A lone phenylalanine, the only aromatic residue of its site, sits in a small hydrophobic patch among acidic side chains and arginines. This mostly helical surface belongs to the target, an ANTAR domain-containing protein from an unclassified Rhodococcus.

Target sequence: MSYTPDANVHRREIDLAVGVLIALRSVSEGDAFVELADHARSTGSGLVPSARALVALARGHRSDTPAGRAAERRWGSALNHRSPAVHTPAA

The binder is a nanobody of 117 residues, which starts as: QVQLVESGGGLVQAGGSLRLSCAASGISFSYSIMAWYRQDPGKQRALVARILSSALITYDDSVKGRFTISRDNAKNTVHLQMNSLKPEDTAVYYCNAYDVLRETDYWGQGTQVTVSS

Folding the sequences together gives this model.
């Protein structure tokens, strides 16, 4: 994977969001990144604002920005179902 | 360069099935959102089905339960299984890839599906 110099400053924020999605969806890094990128495109929020909003939401912080509201609509329910009491279904 | 090659279209009677296939080359397939669109004469292309991953699939309401999209990242292919076909499904179907790294859409040349009564 290659980076542009401008992207290095924000790589940490994107990587954290990808990590949240890996945990949330049990998917590969590529699939998680594609989900994040699709969300950013479909909402017009941009990749970095979307990543920051997702990470903040996963930390329990709600943002009343357009990116924060879009992240809550997209991922809020899924993140709430990741409580410590969640069991892996047997079938 | 980038190529999307559709196959599997044709003429079929109502109630029948077709399987559309799209082979992609020249793109980062695992970083591409794959989709099938349809185009009716005089209209813009409309989304039929879209797949980001096996768990993240979107269908147009008119095809839910009848069509299934799938992808094979190892073979760089996407498929559309079209069951219980209706005359209203008659259209040109296009394979689409959105490469999230390049932020660019790519399109195939289309394959005709014709469903006779």
């Amino acid at each position: 994977m290659s980076y542009t110099p401008d992207a290095n400053v924000h790589r940490r924020e994107i990587d954290l969001a990808v990590g949240v999605l890996i945990a949330l969806r049990s998917v590969s890094e590529g699939d998680a990144f594609v989900e994040l990128a699709d969300h950013a495109r479909s909402t017009g929020s941009g990749l970095v604002p979307s990543a920051r909003a997702l990470v903040a939401l996963a930390r329990g912080h709600r943002s009343d920005t357009p990116a924060g509201r879009a992240a809550e609509r997209r991922w809020g329910s899924a993140l709430n179902h990741r409580s410590p009491a969640v069991h892996t279904p047997a079938a | 360069q980038v190529q999307l090659v559709e196959s599997g279209g044709g003429l079929v009677q109502a109630g029948g099935s077709l399987r559309l296939s799209c082979a992609a080359s020249g793109i980062s397939f695992s970083y591409s959102i794959m989709a099938w669109y349809r185009q009716d004469p005089g209209k813009q292309r409309a989304l039929v089905a879209r797949i980001l991953s096996s768990a993240l699939i979107t269908y147009d309401d008119s095809v839910k339960g009848r069509f299934t999209i799938s992808r094979d990242n190892a073979k760089n292919t996407v498929h559309l299984q079209m069951n219980s076909l209706k005359p209203e499904d008659t259209a040109v179907y296009y394979c689409n890839a959105y490469d999230v790294l390049r932020e660019t859409d790519y399109w195939g040349q289309g394959t005709q599906v014709t469903v006779s009564s």

Every structure and every effect on binding described here is inferred by computation, and none has been measured. Residues are numbered sequentially along each chain, without an antibody numbering scheme. Each round makes substitutions in the template, meaning the best nanobody so far.

What follows from Ser28Asp + Leu52Ile, when Ser28 in CDR1 has no steady partner and Leu52 in CDR2 rests on the target's Val34 and Asp38? Predicted affinity falls sharply, and the starting design remains the template. The variant cannot be placed reliably on the target. Isoleucine branches closer to the backbone than leucine and may fit poorly, although either substitution could be responsible.

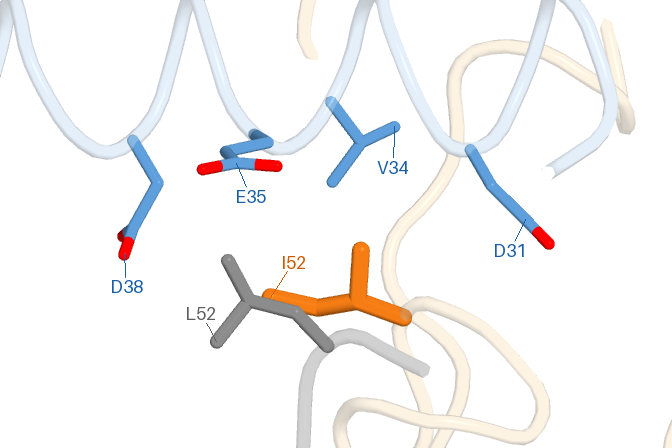
Leu52Ile is shown with the old side chain in gray, the new one in orange, and target residues Asp31, Val34, Glu35 and Asp38 in blue. Each close-up shows one of several predicted models, with close polar atoms joined by dashes; some don't hold up in repeat predictions, and the text doesn't count them.

Tyr31 in CDR1 lies against the target's Gly30 and Phe33, and Leu56 in CDR2 against its Glu35, so how does Tyr31Phe + Leu56Tyr fare? The pair is predicted to diminish binding. Phe31 keeps both contacts, while Tyr56 hydrogen bonds to target Arg74. That bond may not make up for the lost packing on Glu35 or the missing hydroxyl at position 31.

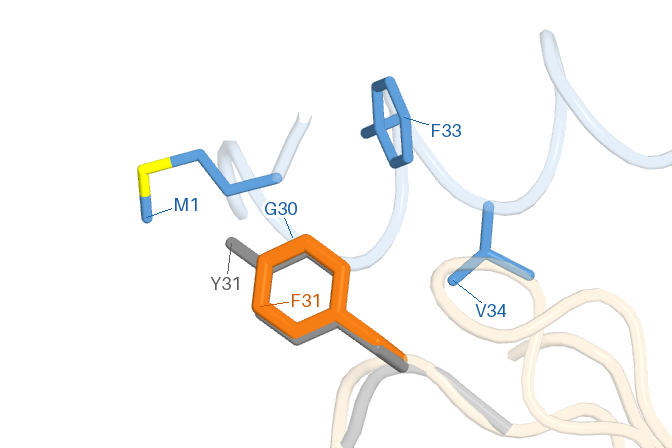
Tyr31Phe is shown beside target Gly30, Phe33 and Val34.

What if the same two residues, with the same contacts, undergo Tyr31Phe + Leu56Phe? Predicted affinity falls steeply, and no dependable bound arrangement emerges. This variant differs from the previous one only by a hydroxyl at position 56, which suggests that a ring there is better tolerated when it can hydrogen bond to its charged surroundings.

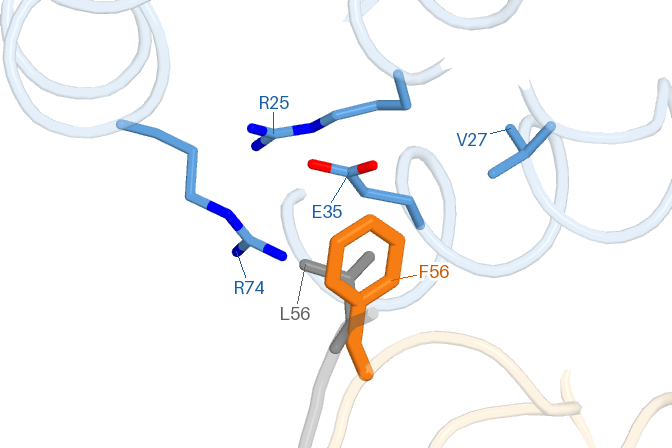
Leu56Phe appears with target Arg25, Val27, Glu35 and Arg74.

How does Leu52Glu + Tyr98Arg perform, replacing the leucine on target Val34 and Asp38 and a CDR3 tyrosine that leans on target Arg41? It is predicted to diminish binding greatly. The complex is too uncertain to read, but repulsion is plausible, since glutamate would approach Asp38 and arginine would approach Arg41.

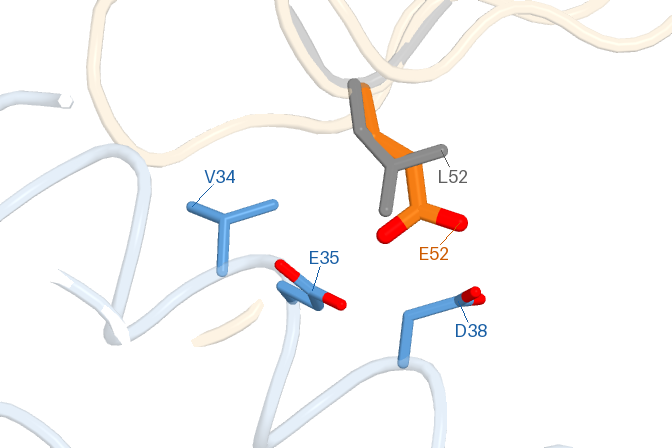
Leu52Glu is laid onto the template's pose near target Val34, Glu35 and Asp38.

Arg50 in CDR2 forms a salt bridge with target Asp38 but also lies near target Arg41, the partner of the binder's Tyr98, so what does Arg50His + Tyr98Val do? Predicted affinity falls far, leaving no trustworthy pose. A shorter, mostly neutral histidine probably gives up the salt bridge, and valine offers Arg41 much less surface than a ring.

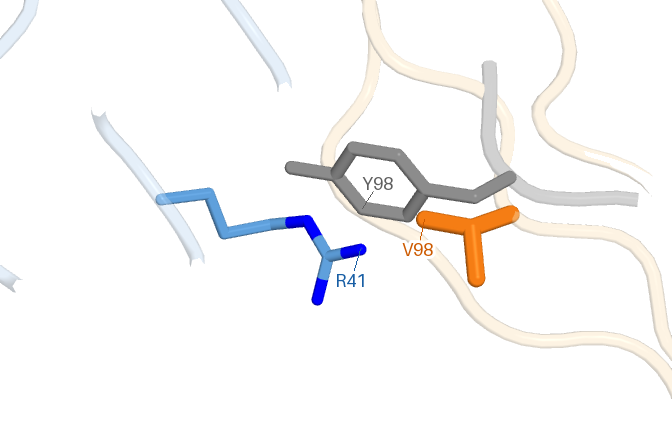
Tyr98Val is shown next to target Arg41.

Where does Tyr31Glu + Leu56Val lead, given that the tyrosine covers target Gly30 and Phe33 and the leucine meets target Glu35? Computed affinity falls heavily, and the variant finds no convincing position. A carboxylate is probably a poor match for a nonpolar patch close to target Asp31, and valine may be too short to reach Glu35.

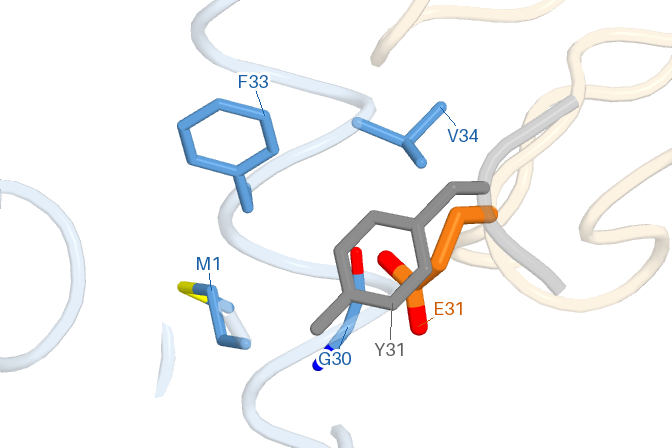
Tyr31Glu is laid onto the template's pose beside target Gly30, Phe33 and Val34.

What comes of Tyr31Val + Tyr98Phe, which alters the tyrosine on target Gly30 and Phe33 and the one on target Arg41? A large fall in affinity is predicted, and the nanobody's position is unresolved. Reduced packing at position 31 or the loss of a hydroxyl at position 98 could each contribute.

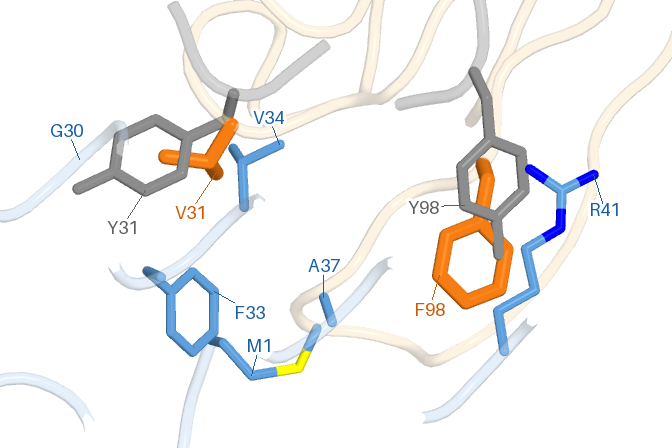
Tyr31Val + Tyr98Phe appears with target Gly30, Phe33, Val34, Ala37 and Arg41.

Ser30 in CDR1 grazes target Val34, and Ile57 in CDR2 has no lasting contact, so what is the effect of Ser30Asn + Ile57Thr? Predicted affinity rises, and this variant becomes the template. Asn30 still only skims Val34 and Thr57 has no steady partner, so their own contacts do not explain the gain. Elsewhere, the binder's Ser53 gains a hydrogen bond to target Asp31, Leu52 takes over from Leu56 in packing against target Glu35, and Arg50 comes near the like charge of target Arg74. One or both substitutions may let CDR2 settle differently against the helix.

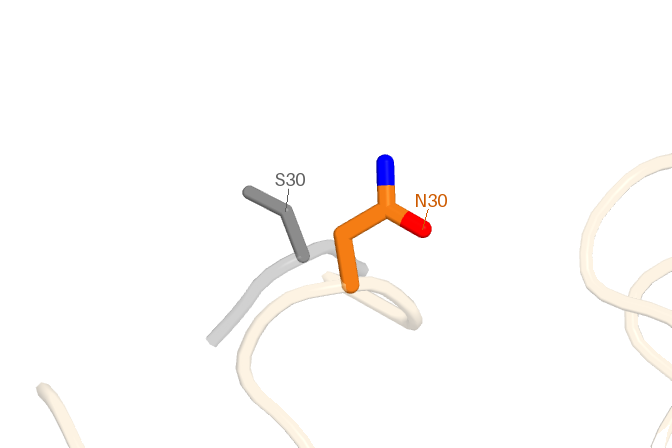
Ser30Asn is shown with no target residue near enough to draw.

In this template Ser54 rests on target Asp31 and Leu56 just brushes target Glu35 and Arg74, so how does Ser54Glu + Leu56Asn compare? It is predicted to diminish binding and is not kept. Neither new residue holds a contact. The Ser53 hydrogen bond and the Leu52 contact with Glu35 disappear, and Arg50 is no longer close to Arg74. Glutamate may be repelled by Asp31, drawing the loop away.

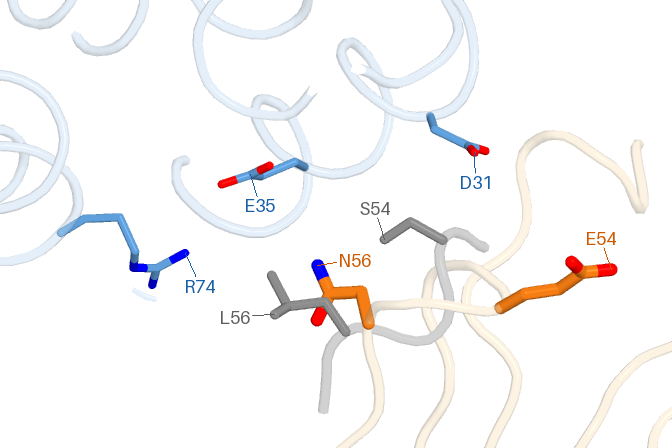
Ser54Glu + Leu56Asn is shown with target Asp31, Glu35 and Arg74.

What happens with Leu52Tyr + Ser54Tyr, where the leucine now spans target Val34, Glu35 and Asp38 and the serine lies on target Asp31? Predicted affinity falls a long way, with no reliable complex to inspect. Two large rings may simply not fit where CDR2 approaches the helix so closely.

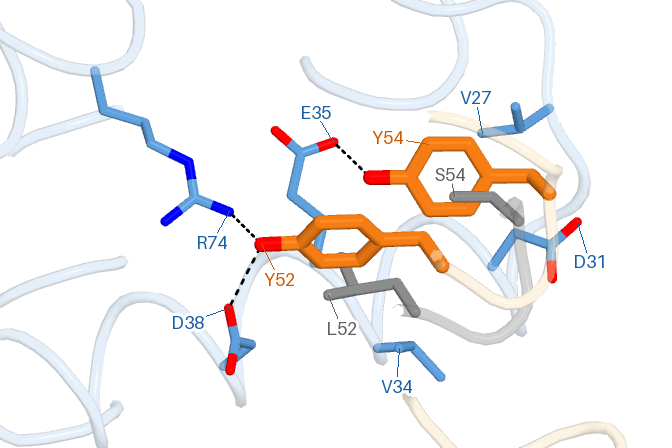
Leu52Tyr + Ser54Tyr appears among target Asp31, Val34, Glu35 and Asp38.

Asp105 in CDR3 makes a salt bridge with target Arg41, and Ser54 touches target Asp31, so what does Ser54Lys + Asp105Tyr bring? The pair is predicted to diminish binding severely. Tyr105 hydrogen bonds to Arg41, probably a weak replacement for the charge pair. Lys54 finds no steady partner despite the acid nearby. Leu56 returns to target Glu35 as Leu52 leaves it, Ser53 loses its bond to Asp31, and Arg50 parts from target Arg74, so the cost may lie in both loops.

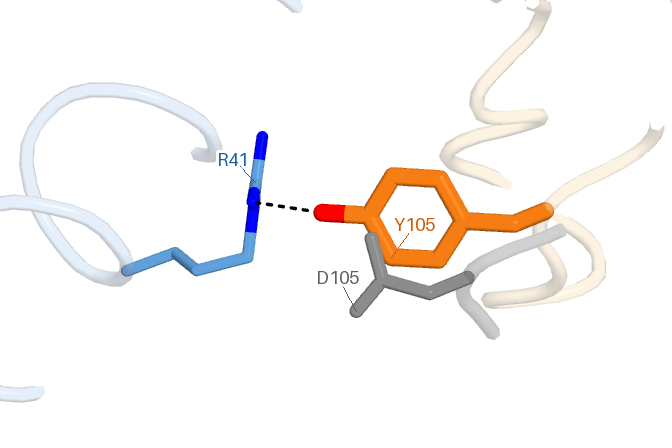
Asp105Tyr is shown beside target Arg41.

How does the template respond to Tyr31Phe + Leu52Phe, with Tyr31 now resting on target Gly30 and Leu52 on target Val34, Glu35 and Asp38? Modelled affinity falls sharply, and the binding mode becomes uncertain. Isoleucine, glutamate, tyrosine and phenylalanine at position 52 have all accompanied large losses. This suggests a close fit for leucine, although none was tried alone.

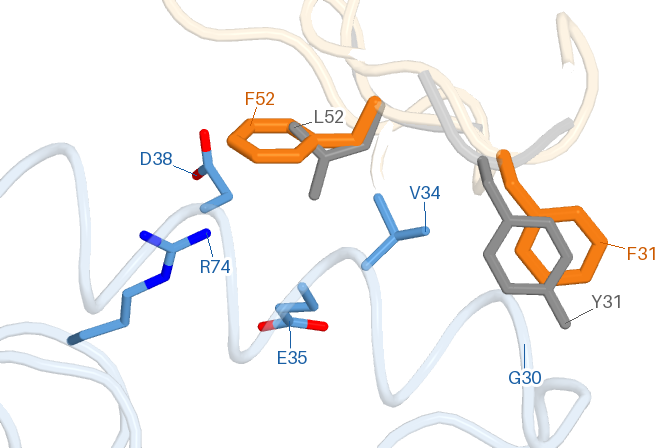
Tyr31Phe + Leu52Phe is laid onto the template's pose near target Gly30, Val34, Glu35 and Asp38.

What about Tyr31Arg + Ile33Val, which changes the tyrosine on target Gly30 and a CDR1 isoleucine lying against target Val34 and Asp38? Predicted affinity holds about level, and the template is retained. Arg31 makes only a glancing contact with Val34, while Val33 keeps Asp38 and lets go of Val34. A ring at position 31 thus seems dispensable in this setting, perhaps because a long, positive side chain suits the acidic neighborhood well enough to offset lost packing.

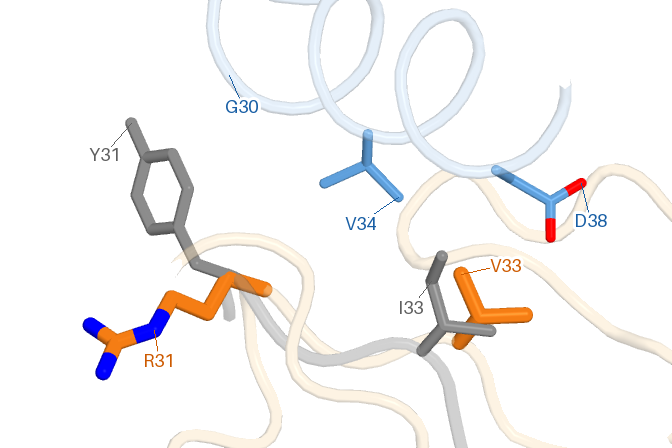
Tyr31Arg + Ile33Val appears with target Gly30, Val34 and Asp38.

Val100 in CDR3 sits among target Phe33, Val34 and Ala37, and Leu101 lightly touches Phe33, so what results from Val100Lys + Leu101Arg? A steep fall in affinity is predicted, and no credible placement remains. Two long, charged side chains would face the site's hydrophobic patch, where they would probably shed water with little compensation.

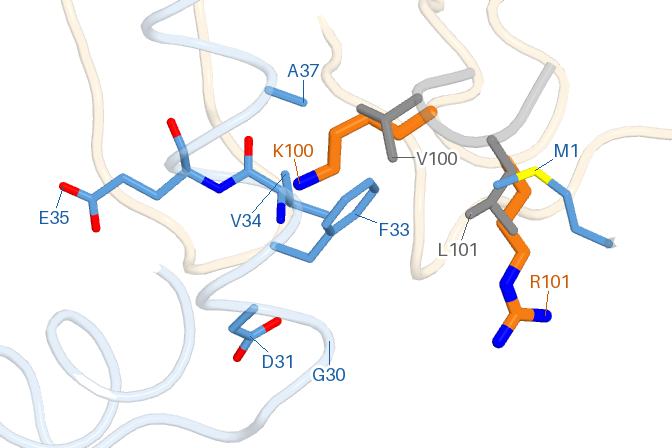
Val100Lys + Leu101Arg is laid onto the template's pose around target Phe33, Val34 and Ala37.

What does Val100Leu + Asp105Tyr do, exchanging that same valine along with the aspartate paired with target Arg41? It is expected to diminish binding greatly, and the new contacts cannot be read with confidence. Leucine is hydrophobic but may be too large for the space between target Phe33, Val34 and Ala37. Removal of the salt bridge could equally account for the result.

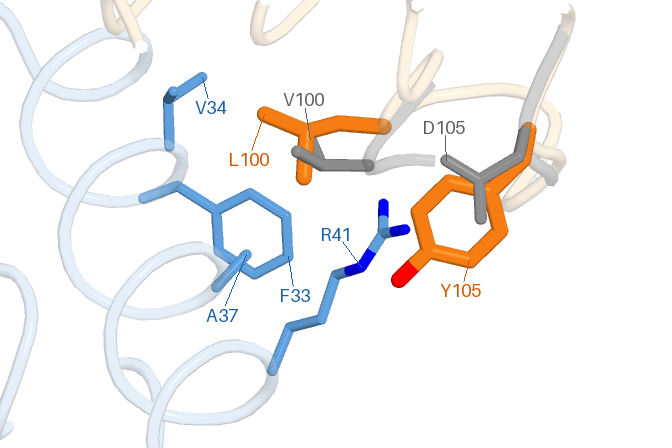
Val100Leu + Asp105Tyr is laid onto the template's pose with target Phe33, Val34, Ala37 and Arg41.

How does Tyr31Phe + Asp105Tyr turn out, when the original residues meet target Gly30 and Arg41 respectively? Predicted affinity falls heavily, without a well-defined complex. Every variant carrying Asp105Tyr does much worse than the template, whatever its companion substitution. That points to a need for negative charge opposite Arg41, though it does not isolate the effect.

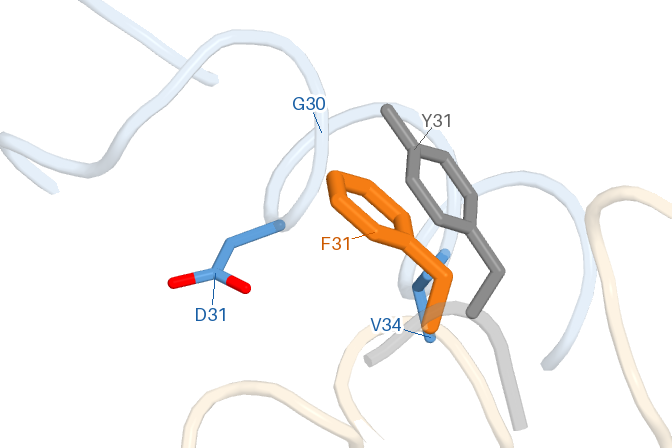
Tyr31Phe is laid onto the template's pose beside target Gly30, Asp31 and Val34.

Ser53 hydrogen bonds to target Asp31 and lies against target Val34, while Leu56 skims target Glu35 and Arg74, so what follows from Ser53His + Leu56Gly? Computed affinity falls. His53 presses against target Val27 and Asp31 and hydrogen bonds to Glu35, but Gly56 holds no contact, Ser54 loses Asp31, and Arg50 moves away from Arg74. The larger histidine may displace its neighbor, or glycine may loosen the loop, outweighing the new contacts.

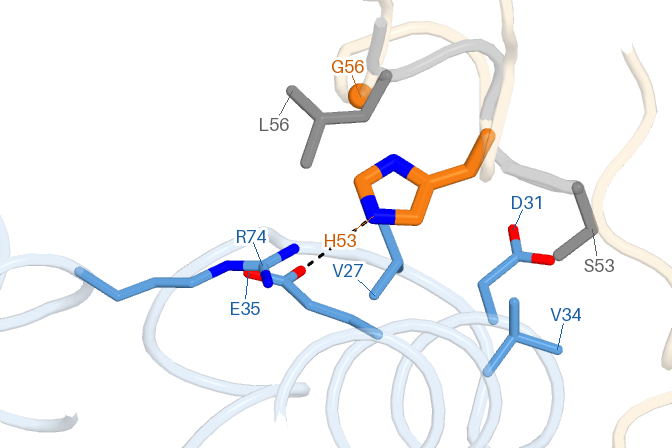
Ser53His + Leu56Gly is shown with target Val27, Asp31, Val34, Glu35 and Arg74.

What is the outcome of Arg50Glu + Ser53Lys, where the arginine pairs with target Asp38 close to target Arg74, and the serine meets target Asp31 and Val34? The pair is predicted to diminish binding by a wide margin. Lys53 forms a salt bridge with Asp31 and Leu56 regains target Glu35, but Glu50 now faces the like charge of Asp38. Turning that attraction into repulsion probably costs more than the new bridge returns.

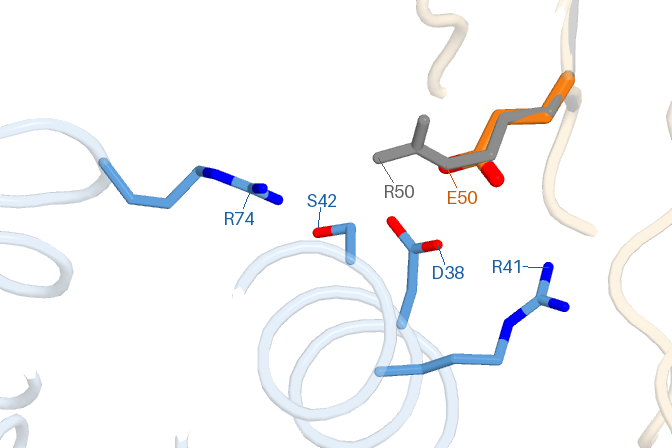
Arg50Glu appears with target Asp38, Arg41, Ser42 and Arg74.

Neither Ser28 in CDR1 nor Ala55 in CDR2 has a steady partner on the target, so how does Ser28Asp + Ala55Gly fare? It is predicted to boost binding, and both substitutions enter the template. The new residues also lack lasting contacts, although Leu101 now settles against target Phe33. The cause is unclear and probably indirect, with glycine perhaps easing the CDR2 turn. Since Ser28Asp is tolerated here, Leu52Ile becomes the likelier cause of the loss in the first round, though the templates differ.

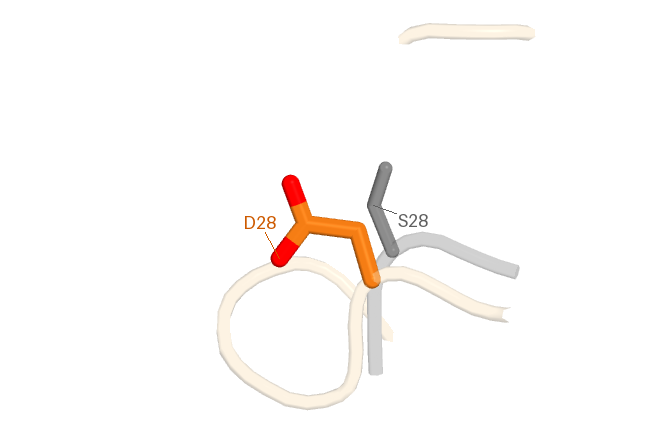
Ser28Asp is shown with no target residue near enough to draw.

This last variant is the best design overall. It carries Ser28Asp + Ser30Asn + Ala55Gly + Ile57Thr, its predicted affinity is far above that of the start, and its interface is modelled with confidence.

Final sequence: QVQLVESGGGLVQAGGSLRLSCAASGIDFNYSIMAWYRQDPGKQRALVARILSSGLTTYDDSVKGRFTISRDNAKNTVHLQMNSLKPEDTAVYYCNAYDVLRETDYWGQGTQVTVSS

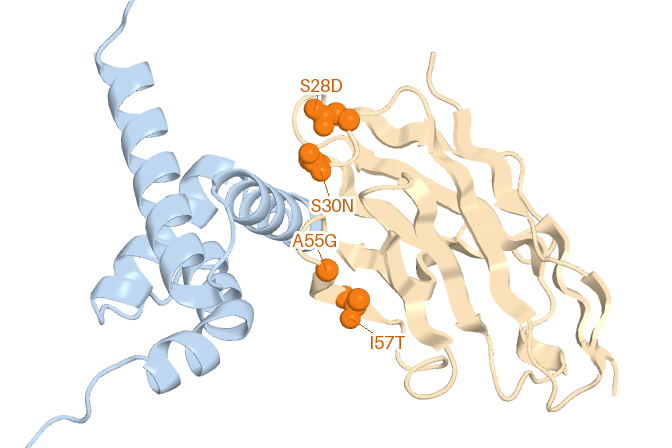
The final complex is shown with the target in pale blue, the binder in pale orange, and the side chains that differ from the start as orange spheres.

The predictions favor a binder that covers the target's hydrophobic patch and pairs with the charges around it. Compact, nonpolar Val100 sits on target Phe33, Val34 and Ala37, and Leu101 adds to the cover of Phe33. Aliphatic side chains also suit binder positions 33 and 52, with isoleucine on target Val34 and Asp38 and leucine on target Glu35 and Asp38. Tyr31 lies on target Gly30, though arginine is tolerated there together with Val33. Position 50 favors a positive charge for target Asp38, and position 105 a negative charge for target Arg41, which also rests against the binder's Tyr98. Small, polar serines at positions 53 and 54 suit target Asp31.

Because every round changes two residues, the warnings are inferences about pairs. The predictions disfavor charges on the hydrophobic patch, removal or reversal of either salt bridge, replacement of Leu52 or Tyr98, and bulkier side chains in CDR2. They favor keeping the main contact residues intact and adjusting the nearby loop positions that have little or no contact with the target.